Scientist: The target is the Bacillota RNA-binding protein SAMN04488025_12223: MSYEKVKEAKSLLIGTKQTKKAIEQGKVQEVVVAQDADQHVISPVISMCRNRGIAVTYVDSMKELGKACGIEVGAATAAILKE

The starting antibody Fv, with each chain numbered sequentially, is: VH: QVQLVQSGAEVKKPGSSVKVSCKASGYTALYFWISWVRQAPGQGLEYLGIIRIYSGFTNYNEKFKGRVTITADKSTSTAYMELSSLRSEDTAVYYCARAKNEISGVSKSIDVWGQGTMVTVSS VL: DVVMTQSPLSLPVTLGQPASISCRSSQSLLDSFDNTYLYWFQQRPGQSPRRLIYKVSNRDSGVPDRFSGSGSGTDFTLKISRVEAEDVGVYYCMQNRQSPYTFGQGTKLEIK

Computed backbone of the complex, before any changes:
Amino acid sequence: MSYEKVKEAKSLLIGTKQTKKAIEQGKVQEVVVAQDADQHVISPVISMCRNRGIAVTYVDSMKELGKACGIEVGAATAAILKE
Amino acid sequence: QVQLVQSGAEVKKPGSSVKVSCKASGYTALYFWISWVRQAPGQGLEYLGIIRIYSGFTNYNEKFKGRVTITADKSTSTAYMELSSLRSEDTAVYYCARAKNEISGVSKSIDVWGQGTMVTVSS
Amino acid sequence: DVVMTQSPLSLPVTLGQPASISCRSSQSLLDSFDNTYLYWFQQRPGQSPRRLIYKVSNRDSGVPDRFSGSGSGTDFTLKISRVEAEDVGVYYCMQNRQSPYTFGQGTKLEIK
């Protein structure tokens, strides 16, 4: 339920702009959100997921989410794509 | 400060196999994708496949179907590429390269390369 | 497979002069998220490839600003505004829009 889904994912979108676009296109299976991220950044993503029945998983750290994504910066959201 | 260190050069006979290692080090190394690319002498670059070290997920170039096997040992952050049924045209430098998830987009972006491993196939 | 075609394959250049390398893909490299998956690599003599440009026009850290990338869809260009001696080597374009990842044939840049 934690970072494992991100560590194992085949396809990720990282960043809220691309995640919102992918949600609108129906391509997102699940979104992982870091709770220490700025609420202005994550609230729109969470709302879009809720409105569309897309699962949201919360993790505690942007730093650890970025690490699990295999990037060298923190991540506020990571979208796991349906493919 | 990402580094990819490959095993040493090999000389092989036709019909045999070779297994090249690629040890990843640095921040987040366990969660990298490692791609394999080869270069025949005086020739261009050719993609063989890719693995995510943590999960062991792979994707292969269909051209090498049945001859290439890519594996990983996540406890040592090491990827391996094994090429079987070697032929003289498999003589090449074999590179591993990091492919990381992009902040924008869905592809795994090749950026950091290992030093290369020369594999010579001769009778 | 997406075919990547570079021109020229051999590029002799006088020091201090500009150089331009063309790359064409057999398919669009643009996805539905408005990302274009075109990359440029430099391979100096006897060295491993080094990435210069990612996603058409973004220079990697430590890459001199005399290198620039441009293009869209299927047509892409790498430019060097003023060629220096250290720029000798082979330049490759690459796509990762779809598997397998494919490279252009390479352009050998030489000082004449």

Colleague: All structures and outcomes here are computed rather than measured, so real binding may differ.

Scientist: The first mutant is VH I103A/V106I. VH I103 grazes target I14, G15, I71 and V73, while VH V106 rests against target L13 and L81. What happens?

Colleague: Predicted affinity holds level, and the parent stays. Alanine grazes the same residues, while the new isoleucine keeps target L13 but loses L81.

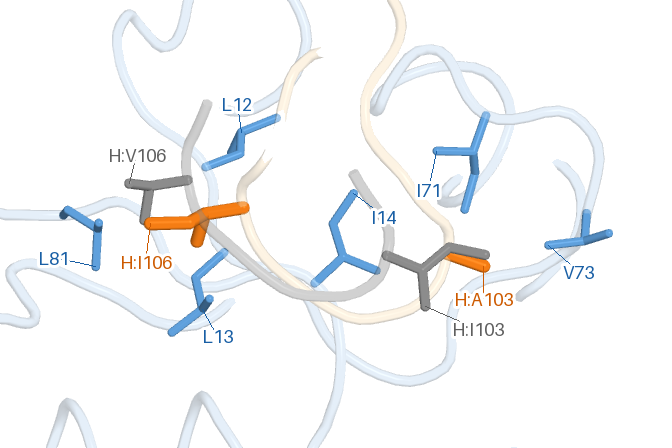
VH I103A/V106I near target L13, I14, I71 and L81, with old side chains gray, new ones orange and target residues blue. These views use one predicted model apiece and draw its polar contacts as dashes; some don't hold up in repeat predictions, and the text doesn't count them.

Scientist: What about VL N35F, where asparagine just reaches target Q18?

Colleague: It is predicted to be tolerated, but isn't adopted. The ring lies against Q18 without evident benefit.

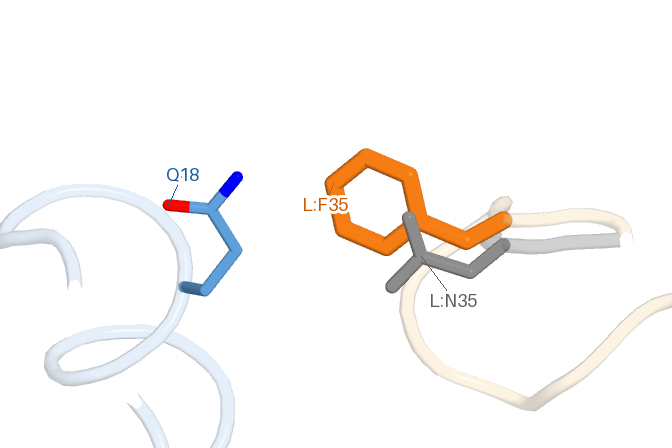
VL N35F beside target Q18.

Scientist: And VH W33V/S55K? The tryptophan brushes target A9 and K10, and the serine brushes target E8.

Colleague: That scores far below the parent. No reliable pose emerges, so contacts can't explain the drop or assign blame.

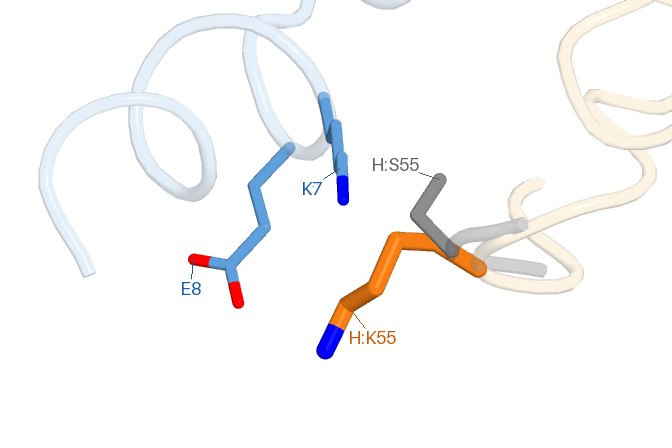
VH S55K with target K7 and E8.

Scientist: VH F57 leans on target K10. How does VH F57D fare?

Colleague: It scores about level, and the parent stands. Aspartate still lies against K10, suggesting that the ring is dispensable.

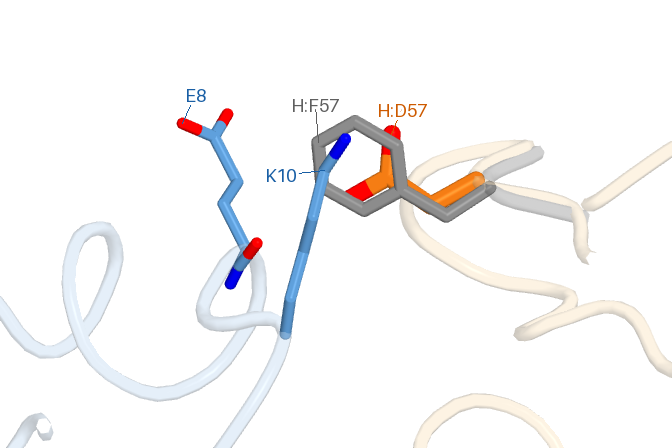
VH F57D near target E8 and K10.

Scientist: VH Y54D replaces a tyrosine that hydrogen-bonds to target E4 and packs against E4, K7 and E8. The result?

Colleague: Predicted affinity decreases sharply, and the pose becomes uncertain. Aspartate probably sacrifices the ring's packing while bringing negative charge near two glutamates.

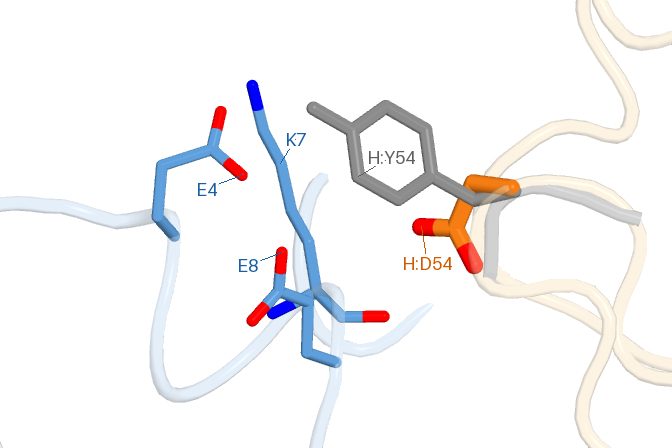
VH Y54D laid onto the parent's pose, with target E4, K7 and E8.

Scientist: What does VH W33Q do to that tryptophan's light contact with target A9 and K10?

Colleague: The mutant is inferior by the score. Glutamine makes no stable contact, and VH R52 and K108 lose hydrogen bonds to the target backbone. The tryptophan may brace its neighbors.

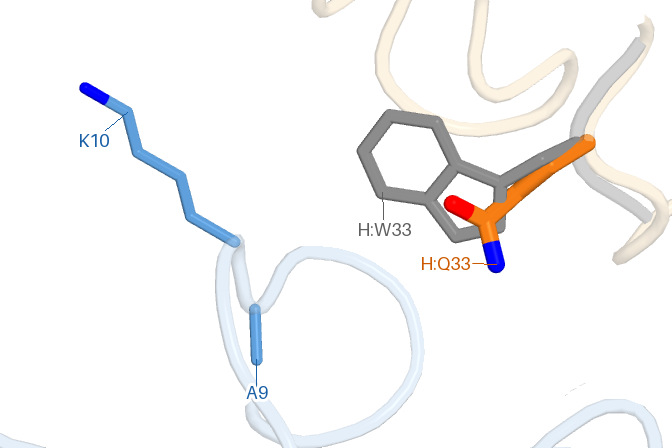
VH W33Q beside target A9 and K10.

Scientist: VH N101 hydrogen-bonds to the backbone of target C69. What about VH N101Q?

Colleague: Predicted affinity increases, and this becomes the parent. Glutamine bonds to the backbone of target L12 and packs against L12, I14 and I71, probably thanks to its extra methylene. VH G105 and VL N35 also gain hydrogen bonds to target Q18.

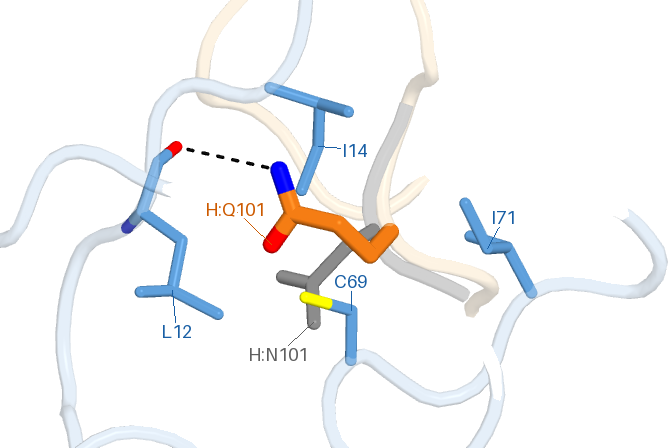
VH N101Q among target L12, I14, C69 and I71.

Scientist: In this parent, VH S55 sits against target E8. How does VH S55H compare?

Colleague: It scores below the parent. Histidine keeps that contact, but VH Y54 loses its own with E8, perhaps crowded by the added ring.

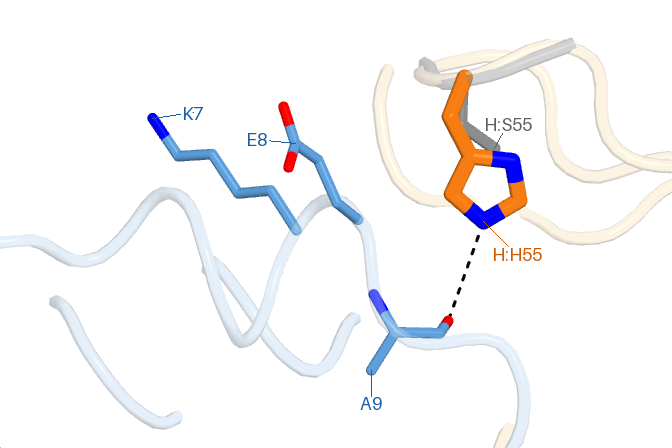
VH S55H with target K7, E8 and A9.

Scientist: Take VH T28N/VL N35F. The threonine touches target K67, and the VL asparagine now bonds to target Q18.

Colleague: The pair is predicted to be advantageous, and both edits carry forward. VH N28 adds a hydrogen bond to target K67's backbone, and VH F32 gains packing against target G70, I71 and E72. VL F35 has no lasting contact. The new bond plausibly helps, but no mutant isolates VH T28N.

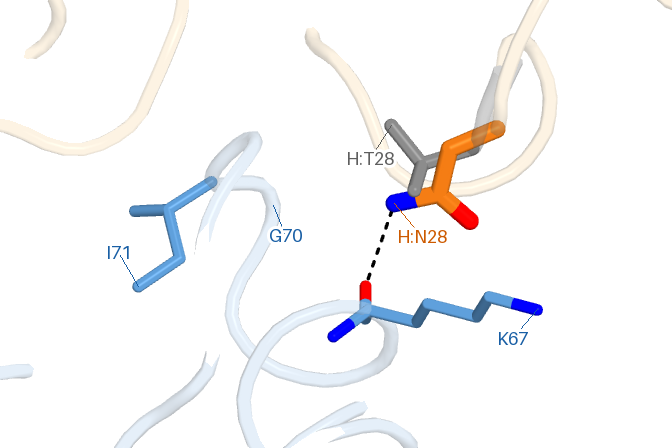
VH T28N near target K67, G70 and I71.

Scientist: VH F57 now contacts target E8 and K10. What comes of VH F57N?

Colleague: It is superior by the score and becomes the parent. Asparagine trades the packing for a hydrogen bond to target E8's backbone. Its amide can donate a hydrogen bond, which may be what aspartate lacks here.

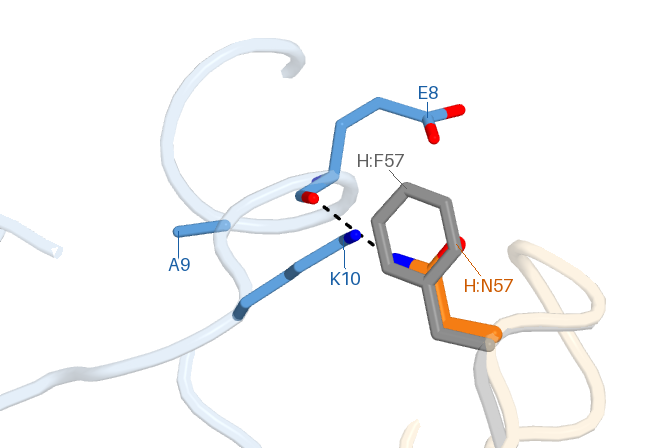
VH F57N beside target E8, A9 and K10.

Scientist: And VH Y31W? The tyrosine hydrogen-bonds to target K7 and lies against K7 and K67.

Colleague: Predicted affinity decreases. Tryptophan touches both lysines but loses the bond, suggesting that the hydroxyl matters. VH N28 also loses its bond to target K67.

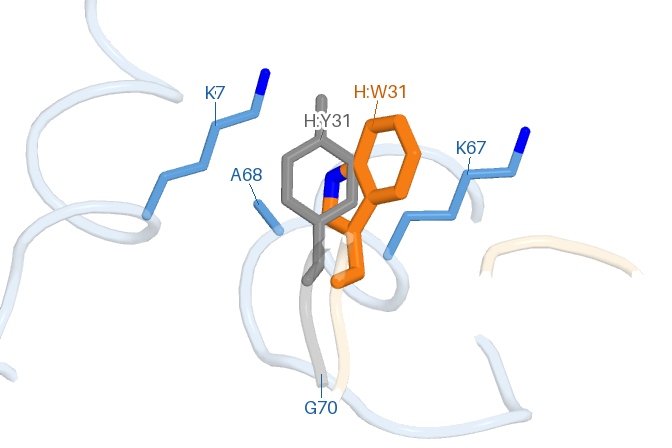
VH Y31W with target K7, K67, A68 and G70.

Scientist: VH Q101 bonds to the backbone of target L12 and G70 and packs against L12 and I71. What does VH Q101E do?

Colleague: It is predicted to be severely damaging. Of those contacts, only the L12 packing survives. Glutamate's side chain can't donate a hydrogen bond, and its charge probably suits this nonpolar patch poorly.

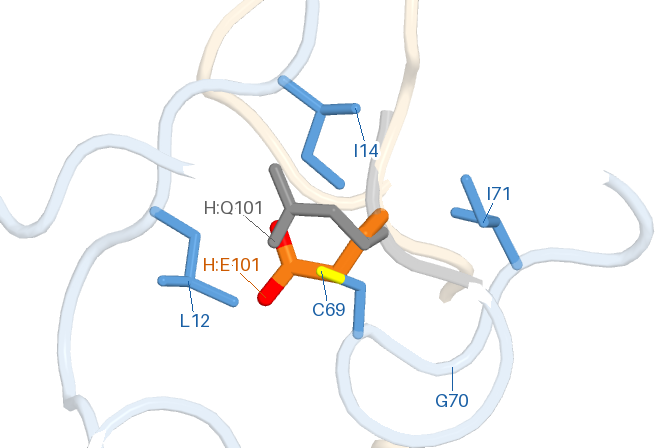
VH Q101E among target L12, I14, G70 and I71.

Scientist: Consider VH Y27H/VL S32Y. The VH tyrosine skims target K67, while the serine hydrogen-bonds to target Q25 and K27.

Colleague: The mutant scores far below the parent. Histidine still skims K67, and the new tyrosine rests on Q25 without serine's bonds. That loss could be responsible, though the edits aren't separated.

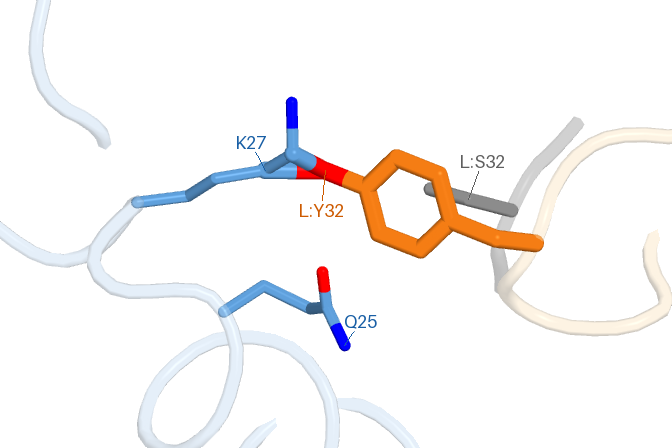
VL S32Y beside target Q25 and K27.

Scientist: VH I103 now packs against target I71. How about VH I103F?

Colleague: It is inferior by the score. The ring spreads across target I14, G15 and I71, so the contacts don't explain the decline.

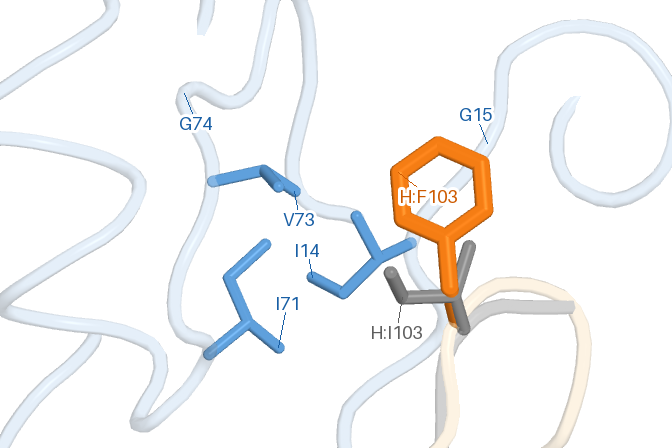
VH I103F near target I14, G15, I71 and V73.

Scientist: What of VH S55Y, with the serine now only grazing target K7 and E8?

Colleague: Predicted affinity decreases steeply. Tyrosine settles against K7, but VH Y31 loses its bond to that lysine, and VH N28 leaves target K67. As with histidine, bulk here seems to disturb neighboring contacts.

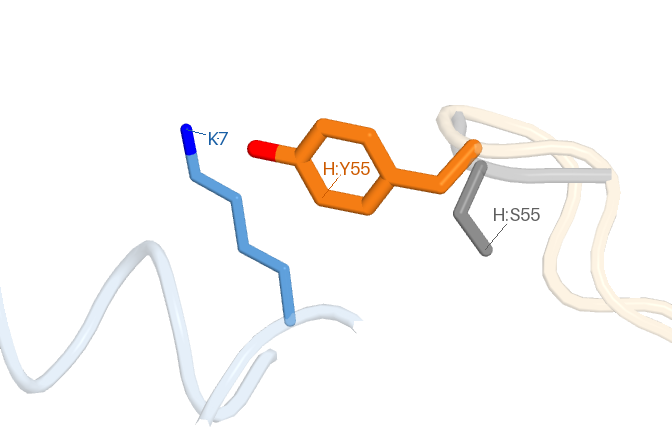
VH S55Y beside target K7, with the parent laid onto the mutant's pose.

Scientist: And VH S104L/VL F33E? The serine bonds to target Q18 and the I14 backbone, while the phenylalanine covers target L13, A22, Q25 and K27.

Colleague: Together they are predicted to be highly damaging. Leucine scarcely reaches Q18, and glutamate swaps the ring's contacts for a salt bridge to target K21. That bridge apparently can't offset the losses, though either edit could dominate.

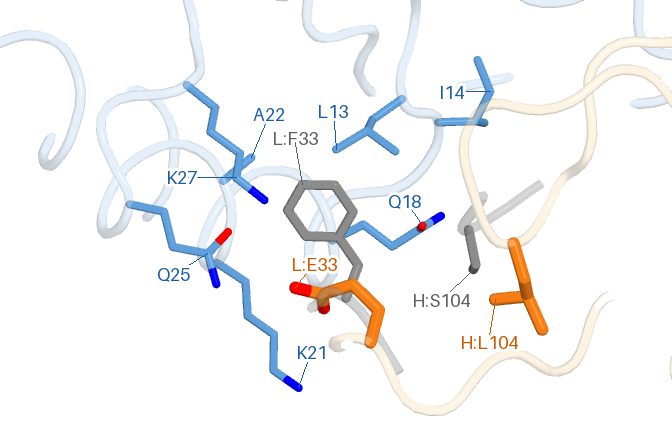
VH S104L/VL F33E with target L13, I14, Q18, K21 and Q25.

Scientist: VH G105 lightly touches target L12 and L13. What happens with VH G105L?

Colleague: It scores far below the parent. Leucine gains no firmer contact, while VH F32 loses its packing against target G70, I71 and E72. The loop may need glycine's small size or flexibility.

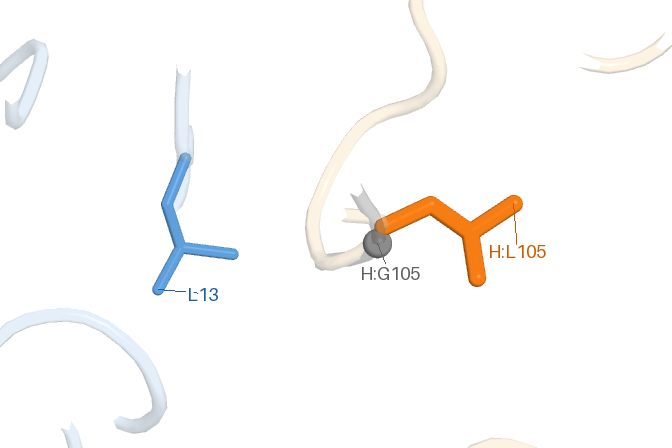
VH G105L beside target L13.

Scientist: Which design is best overall?

Colleague: The one with VH T28N/F57N/N101Q and VL N35F. Its predicted affinity is far above the starting design's, and its interface is modelled with confidence: VH: QVQLVQSGAEVKKPGSSVKVSCKASGYNALYFWISWVRQAPGQGLEYLGIIRIYSGNTNYNEKFKGRVTITADKSTSTAYMELSSLRSEDTAVYYCARAKQEISGVSKSIDVWGQGTMVTVSS VL: DVVMTQSPLSLPVTLGQPASISCRSSQSLLDSFDFTYLYWFQQRPGQSPRRLIYKVSNRDSGVPDRFSGSGSGTDFTLKISRVEAEDVGVYYCMQNRQSPYTFGQGTKLEIK

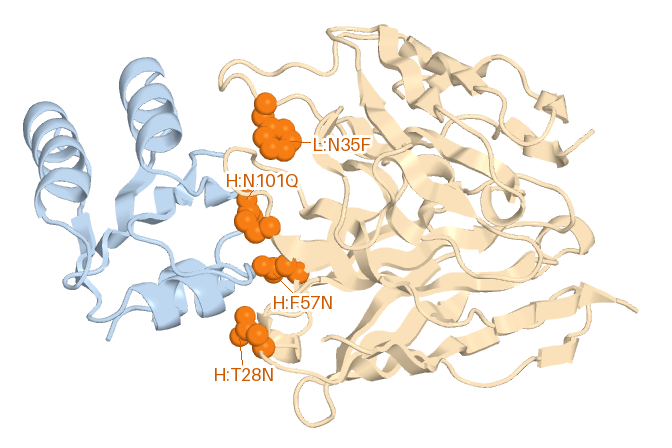
The final complex, with the target pale blue, the binder pale orange and side chains changed from the start as orange spheres.

Scientist: So what does this target want from a binder?

Colleague: The predictions favor hydrogen bonds to its backbone. Neutral amides at VH 28, 57 and 101 reach target K67, E8 and L12 respectively, while VH R52 reaches target V6, K7 and A68. They also favor tyrosines at VH 31 and 54 to pack and bond around target K7 and E4, and aromatic rings at VH 32 and 33 by the target's G70 loop and at VL 33 by target L13 and A22.

The preferred models keep serines at VH 104 and VL 32 for target Q18, Q25 and K27, with salt bridges from VH R98 and K100 to target E72 and from VL D34 to target K21. They disfavor negative charge at VH 54 or 101, extra bulk at VH 31, 55, 103 or 105, and removing VH W33. A residue that hardly touches the target may still be hard to replace.